A binder at this site on the large subunit of molybdopterin synthase, from Clostridiales Family XVII Incertae Sedis, faced a mixed surface. Aromatic and aliphatic side chains lay among acids and bases across helices, strands and loops, so covering the greasy parts risked stripping water from charged ones. All structures and binding changes described here were computational predictions, not observations.

The target sequence was: MKRYALVREPIRVEACLEDIQDPACGGQALFLGTVRNEFEGRPTRGLFYDAYPALAEKELARIGAELEAEFGVRNWVLVHRVGELAVGEVSVVVAVSAPHREAAFAACRAGIDRIKARVPIWKKELWADGGARWHDEPPAR

The starting binder, a 115-residue nanobody, was: QLQLVESGGGLVQAGGSMRLSCAASRNIEYVLMGWHRQAPGKQRELVAKIYSTVIEYADSVKGRFTISRDNTKNTVYLQMNSLKVEDTAVYYCAAFRPLSSIIYWGQGTQVTVSS

A model of the two together, with the target as the first chain:
Amino acid sequence: MKRYALVREPIRVEACLEDIQDPACGGQALFLGTVRNEFEGRPTRGLFYDAYPALAEKELARIGAELEAEFGVRNWVLVHRVGELAVGEVSVVVAVSAPHREAAFAACRAGIDRIKARVPIWKKELWADGGARWHDEPPAR
Amino acid sequence: QLQLVESGGGLVQAGGSMRLSCAASRNIEYVLMGWHRQAPGKQRELVAKIYSTVIEYADSVKGRFTISRDNTKNTVYLQMNSLKVEDTAVYYCAAFRPLSSIIYWGQGTQVTVSS
């Protein structure tokens, strides 16, 4: 299966793994991005993700097509969660399957790197002691 | 690493115009580009930012400033019209990759508006 989505509910990681099952594929790779408990040394209670949805979906689809063309993956799933996430929740899944493991690892790594570099999803840090800061703003002086 | 070089700053009289340029060392097609400024004794503040067709301005500059980009030159511009003494600041070009925590800053260019 070849699928991309922005979702507001928790990502169903097992469904993403089911979607990449293929008898012709002996290599599978999965990346999970999870919300950490700190940022720049300051404790965090969570993250808020916002997006330009139409642009984000176009970029996810383009990245998926690149993974096919460049690495020969047969299946790919690119899912990013938006809205408020607590520490430990899964924010992004990259799942791929390919005939052999080297292509699967390479495509999975490229998939997440390109998502983080190109997809118009912004994150806001939610501090443990209250307050918030968008990551596209300079740090406080 | 992405490198940013600002140019176009200087001294201008109130009511005048100025154009700032920011040359980027790499492709900026999928990069959130922006201009920030820091006036003496104040915190650095957003002036304008651009991503794809989406543009945002600070309220204090709406209608007077225009951000634009030329992807063939990897360059972002800030056209500043109807300048006020309050616009006096060091202007910084900034680049922010979506979902990355990394902000790239230029060295800054001084804009001084005299009355």

Numbering ran sequentially along each chain, without an antibody scheme. Each candidate was made from the best design so far, called the parent.

The first candidate carried Tyr30Phe in CDR1, and its predicted binding deteriorated relative to the parent. Tyr30 had rested against target Glu59 and Arg118 and hydrogen-bonded to Arg62. Phenylalanine lacks the hydroxyl, so losing that bond was a plausible cause, although the candidate could not be placed reliably on the target.

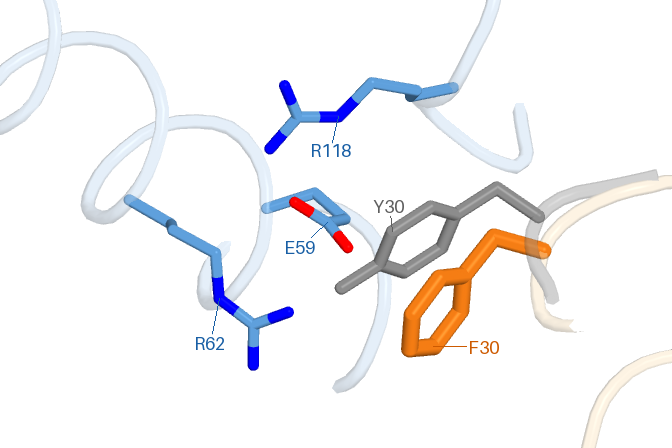
Tyr30Phe is overlaid on the parent's pose near target Glu59, Arg62 and Arg118, with the old side chain gray, the new one orange and target residues blue. Only one of the repeated predictions is pictured each time, with dashes for its possible hydrogen bonds; the discussion ignores those that don't recur across predictions.

With Leu99Ile and Ile103Tyr in CDR3, the binder was predicted to underperform the parent. Leu99 had nestled among target Tyr49, His80, Ile115, Lys116 and Ile121, while Ile103 only grazed the target loop from His135 to Pro138. Branching near the backbone at 99 or extra bulk at 103 might have fitted poorly, but no dependable structure settled the matter.

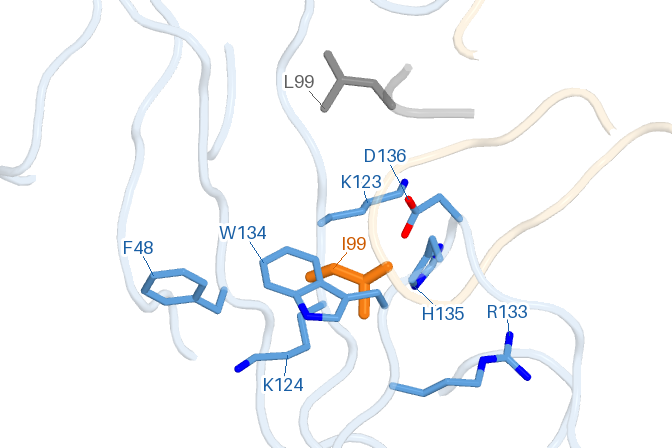
Leu99Ile is overlaid on the parent's pose, with target Lys123, Trp134 and His135 among the residues drawn.

In silico, Tyr30Val lowered affinity for the target. Its pose was uncertain, but valine, like phenylalanine, could not supply the side-chain hydrogen bond to target Arg62, and it also gave up the ring. The starting design remained the parent.

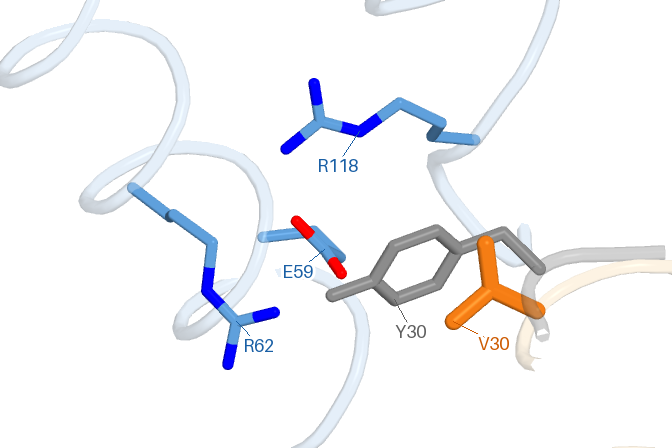
Tyr30Val is overlaid on the parent's pose beside target Glu59, Arg62 and Arg118.

Predicted binding after Phe96Gln, in CDR3, was greatly improved. Phenylalanine had lain against target His135 and Asp136, whereas glutamine met target Trp122. Binder Pro98 gained contact with target Ala117 and Arg118, and binder Ser101 hydrogen-bonded to target Glu125. In exchange, binder Tyr30 left target Glu59, and target Asp136 lost both its packing with binder Leu32 and its salt bridge with binder Lys49. The slimmer, polar side chain apparently let the interface settle differently, and the change was carried forward.

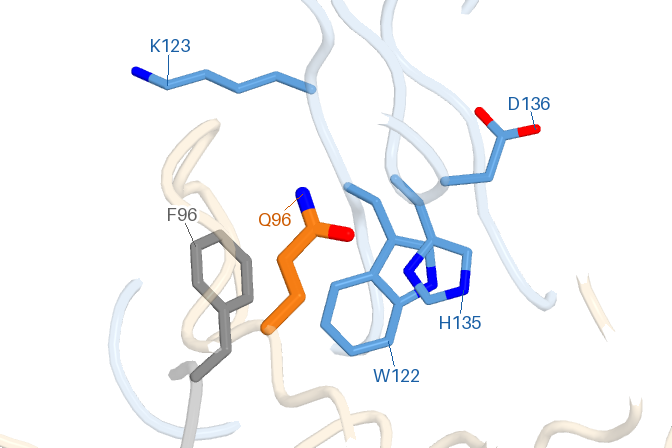
Phe96Gln is shown with target Trp122, Lys123, His135 and Asp136.

Introduced into this new parent, Leu32Val in CDR1 and Lys49Arg in CDR2 were a large setback for modelled binding. Leu32 had touched the rings of target Tyr52 and Trp122, while Lys49 now made only glancing contact. Valine may have been too short to reach those rings, but without a trustworthy pose, the arginine could not be excluded as the cause.

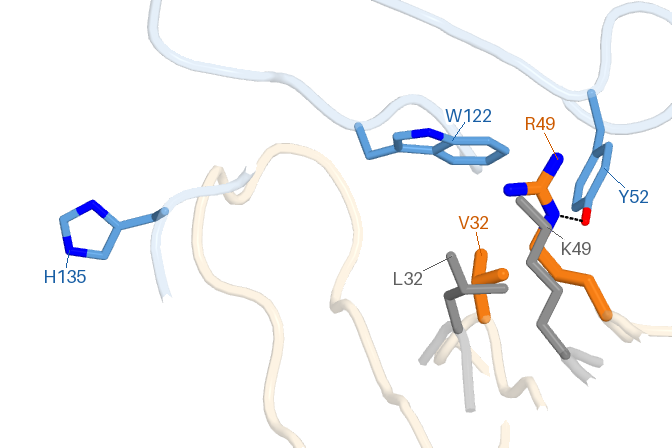
Leu32Val and Lys49Arg are shown with target Tyr52, Trp122 and His135.

The next candidate carried Pro98Tyr in CDR3, and computed binding deteriorated sharply. Pro98 had fitted against target Ala117, Arg118, Val119 and Trp122. Proline is compact and restricts the backbone, so tyrosine could have crowded the site or loosened the loop, though its placement was unresolved.

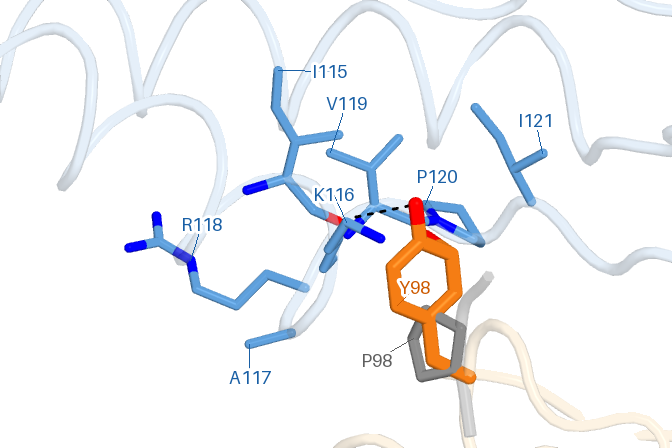
Pro98Tyr is shown along target residues Ile115 to Ile121.

With Lys49Thr and Tyr51Phe in CDR2, the binder was expected to fall far short of the parent. Lys49 had been peripheral, but Tyr51 had lain among target Tyr52, Leu55, Pro120 and Trp122 and hydrogen-bonded to the backbone of Arg118. The missing hydroxyl was the natural suspect, although the changes came together and yielded no reliable pose.

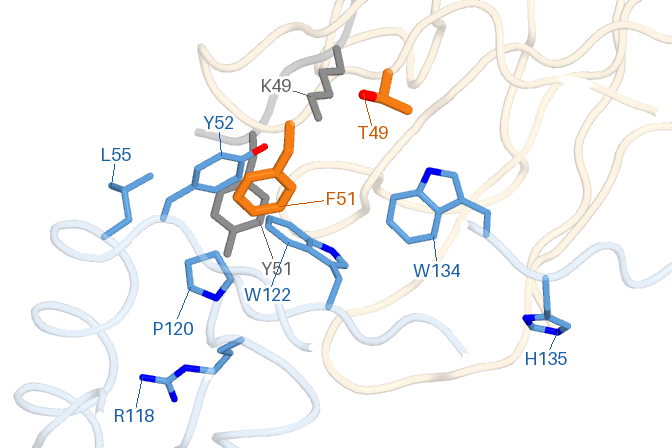
Tyr51Phe and Lys49Thr are shown with target residues including Tyr52, Leu55, Arg118, Pro120 and Trp122.

In silico, Leu99Phe with Ile102Tyr, both in CDR3, raised affinity. Phe99 kept leucine's contacts with target Tyr49, His80, Lys116 and Ile121, including a hydrogen bond between its backbone and that of Ile121, and also reached Ile115 and Val119. Where Ile102 had skimmed target Phe39 and Glu40, Tyr102 lay against both and hydrogen-bonded to Glu40.

Binder Arg97 and Trp105 also gained hydrogen bonds to target Trp122 and Asp136, respectively, while binder Pro98 and Ser101 lost some packing. Fuller occupation of a pocket and a donor for an acid both made chemical sense, and the two changes were carried forward together.

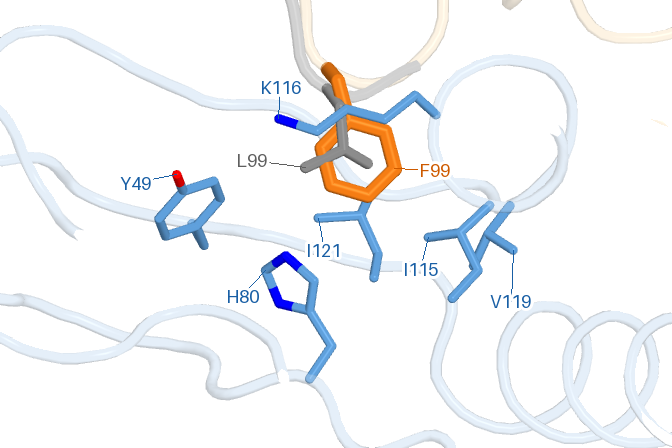
Leu99Phe is shown among target Tyr49, His80, Ile115, Lys116, Val119 and Ile121.

Predicted binding after Phe99Leu and Tyr102Glu was greatly reduced. Leucine stayed in the pocket but lost target Val119, and the new hydrogen bonds from binder Arg97 and Trp105 disappeared. Glu102 replaced a ring and a hydrogen bond with a negative charge beside target Glu40, so repulsion probably added to the cost.

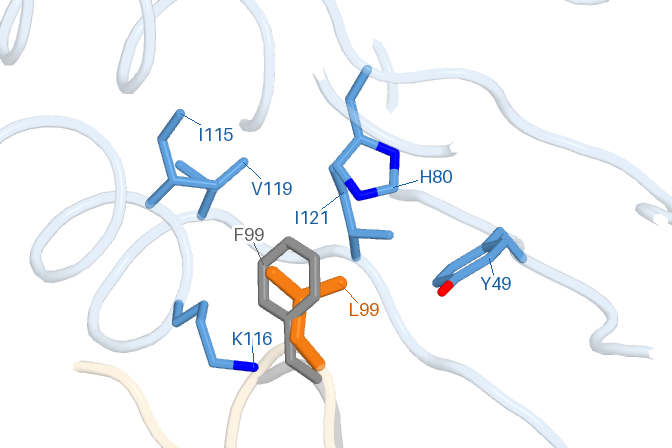
Phe99Leu is shown among target Tyr49, His80, Ile115, Lys116, Val119 and Ile121.

Introduced again, now alongside Phe99 and Tyr102, Pro98Tyr was a large setback for computed binding. Here proline had leaned only on target Ala117, and the tyrosine candidate again had no credible pose. So large a loss from so modest a contact suggested that loop shape or limited room mattered more than packing.

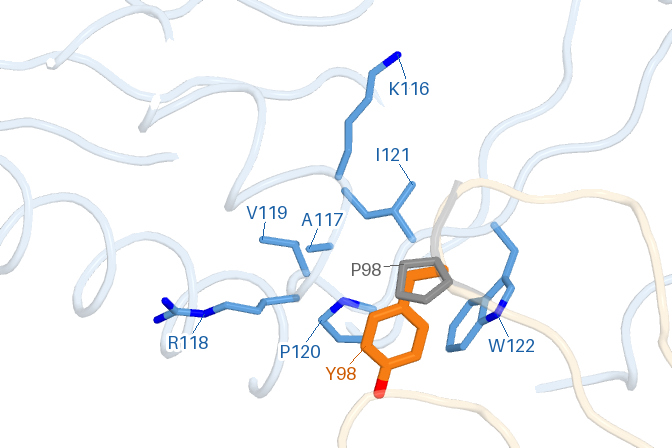
Pro98Tyr is shown along target residues Lys116 to Trp122.

Another candidate combined Tyr30Phe with Arg97Lys in CDR3, and predicted binding stayed about the same. Either ring at 30 rested on target Arg118, and either residue at 97 bonded to target Trp122 through its backbone. In this parent Tyr30 had no hydrogen bond to target Arg62, which may explain why removing its hydroxyl now seemed harmless. Neither change was kept.

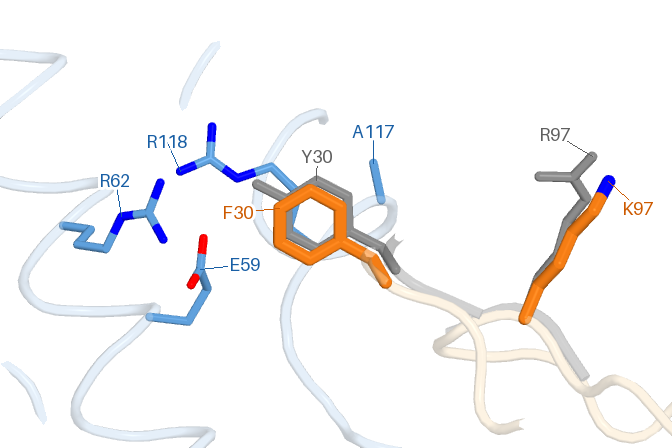
Tyr30Phe and Arg97Lys are shown with target Glu59, Arg62, Ala117 and Arg118.

With Tyr30Phe and Phe99Leu, the binder was predicted to underperform the parent. Phe30 still met target Arg118, but Leu99 lost target Val119, and the backbone bond from binder Arg97 to target Trp122 vanished. Since Phe30 had just appeared tolerable, the smaller side chain at 99 was the likelier cause. The milder loss also hinted that Glu102 had imposed its own penalty earlier.

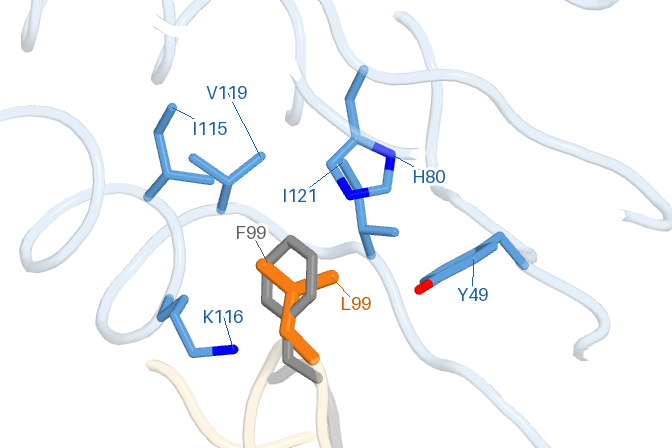
Phe99Leu is shown with target Tyr49, His80, Ile115, Lys116, Val119 and Ile121.

In silico, Lys49Ala with Tyr51Leu lowered affinity steeply. Ala49 had no stable contact, but lysine had offered little. Leu51 retained target Tyr52, Leu55 and Pro120 while losing Trp122 and the bond to the Arg118 backbone. Both replacements of Tyr51 thus pointed to its hydroxyl, though each had been accompanied by a change at binder position 49.

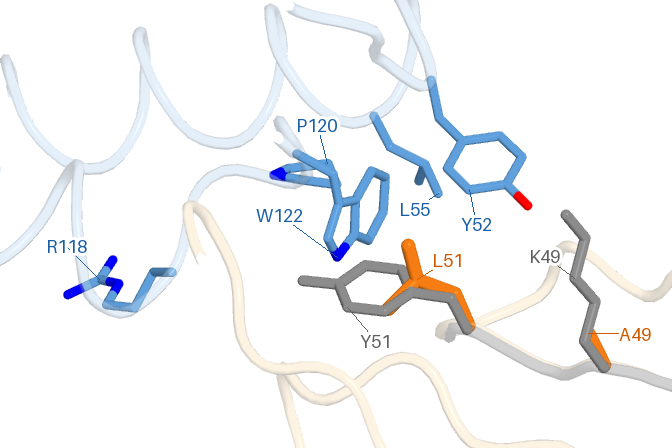
Tyr51Leu and Lys49Ala are shown with target Tyr52, Leu55, Arg118, Pro120 and Trp122.

Modelled binding after Ser52Val and Thr53Val, in CDR2, was much reduced. Both original residues had just brushed target Leu55; Val52 now pressed against it, and Val53 made no lasting contact. These contacts did not explain the loss. Perhaps the hydroxyls had supported the loop's shape or hydration.

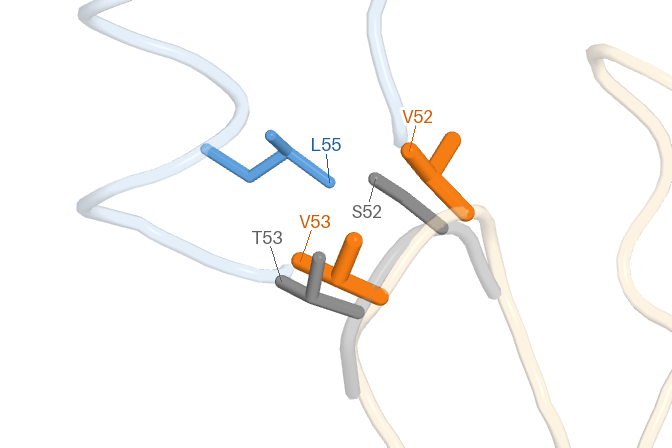
Ser52Val and Thr53Val are shown with target Leu55.

Introduced together, Ser52Asp and Arg97Pro were an improvement for predicted binding. Asp52, like serine, scarcely met target Leu55. Pro97 kept the backbone bond to target Trp122, as proline can through its carbonyl. The contacts offered no explanation, since binder Phe99 lost target Val119 and binder Trp105 lost target Asp136. Proline may have stiffened CDR3 usefully, or the more negative charge may have suited the target's basic residues. Both changes were kept.

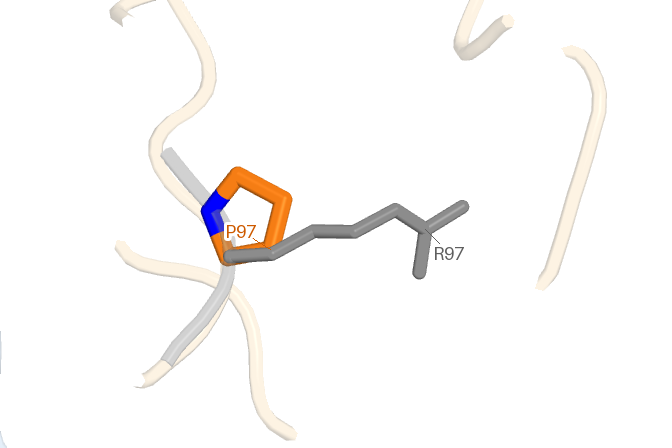
Arg97Pro is shown with no target residue near enough to be drawn.

A candidate with Pro98Arg and Ser101Gly in CDR3 showed sharply poorer predicted binding than this parent. Pro98 had sat against target Ala117 and Arg118, and Ser101 had hydrogen-bonded to target Glu125. No reliable pose emerged, but both changes would be expected to loosen the loop, while also removing a hydroxyl and bringing positive charge toward a basic stretch of the target.

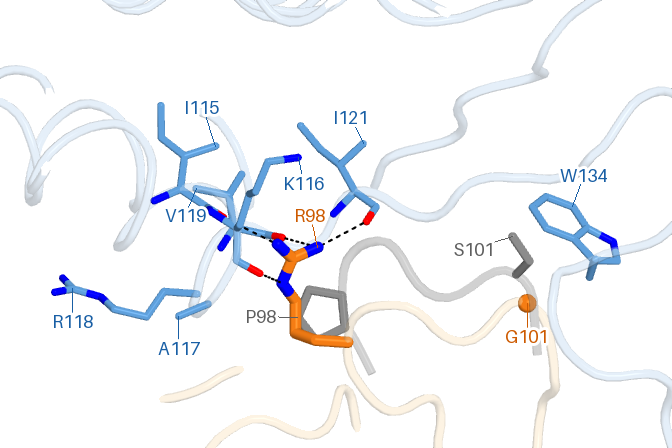
Pro98Arg and Ser101Gly are shown with target residues including Lys116, Ala117, Arg118 and Trp134.

The best design overall carried Ser52Asp, Phe96Gln, Arg97Pro, Leu99Phe and Ile102Tyr. It was predicted to bind far better than the start, with a confidently modelled interface.

Its sequence was: QLQLVESGGGLVQAGGSMRLSCAASRNIEYVLMGWHRQAPGKQRELVAKIYDTVIEYADSVKGRFTISRDNTKNTVYLQMNSLKVEDTAVYYCAAQPPFSSYIYWGQGTQVTVSS

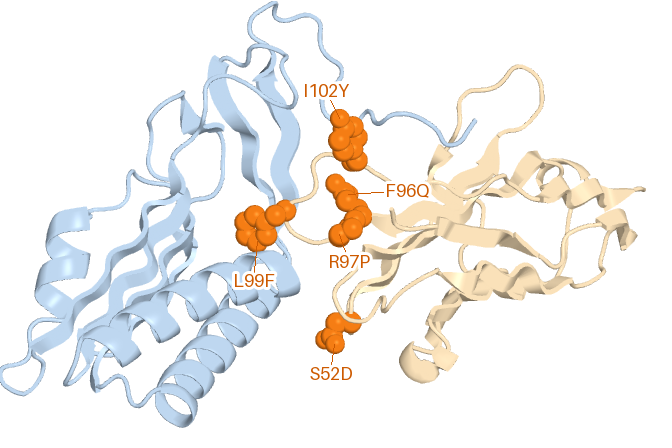
The whole final complex is shown with the target pale blue, the binder pale orange and side chains that differ from the start as orange spheres.

The predictions favored an interface carried mainly by CDR3. Binder Gln96 suited the surface at target Trp122 better than phenylalanine, the only gain traced to a single change. The preferred loop also had a compact proline at 98, an aromatic ring at 99 in the pocket around target Tyr49, His80 and Ile121, a serine at 101 bonding to target Glu125, and a tyrosine at 102 meeting target Phe39 and Glu40. Binder position 97 worked through its backbone, and proline there was favored jointly with Asp52. Outside CDR3, the models favored keeping binder Leu32 and Tyr51 against target Tyr52 and Trp122, with the tyrosine bonding to the target backbone, and a ring at 30 against target Arg118.

The predictions argued against replacing binder Pro98 with a large residue and, on the evidence of paired changes, against shortening Leu32, removing the Tyr51 hydroxyl, making binder positions 52 and 53 greasy, or placing an acid beside target Glu40.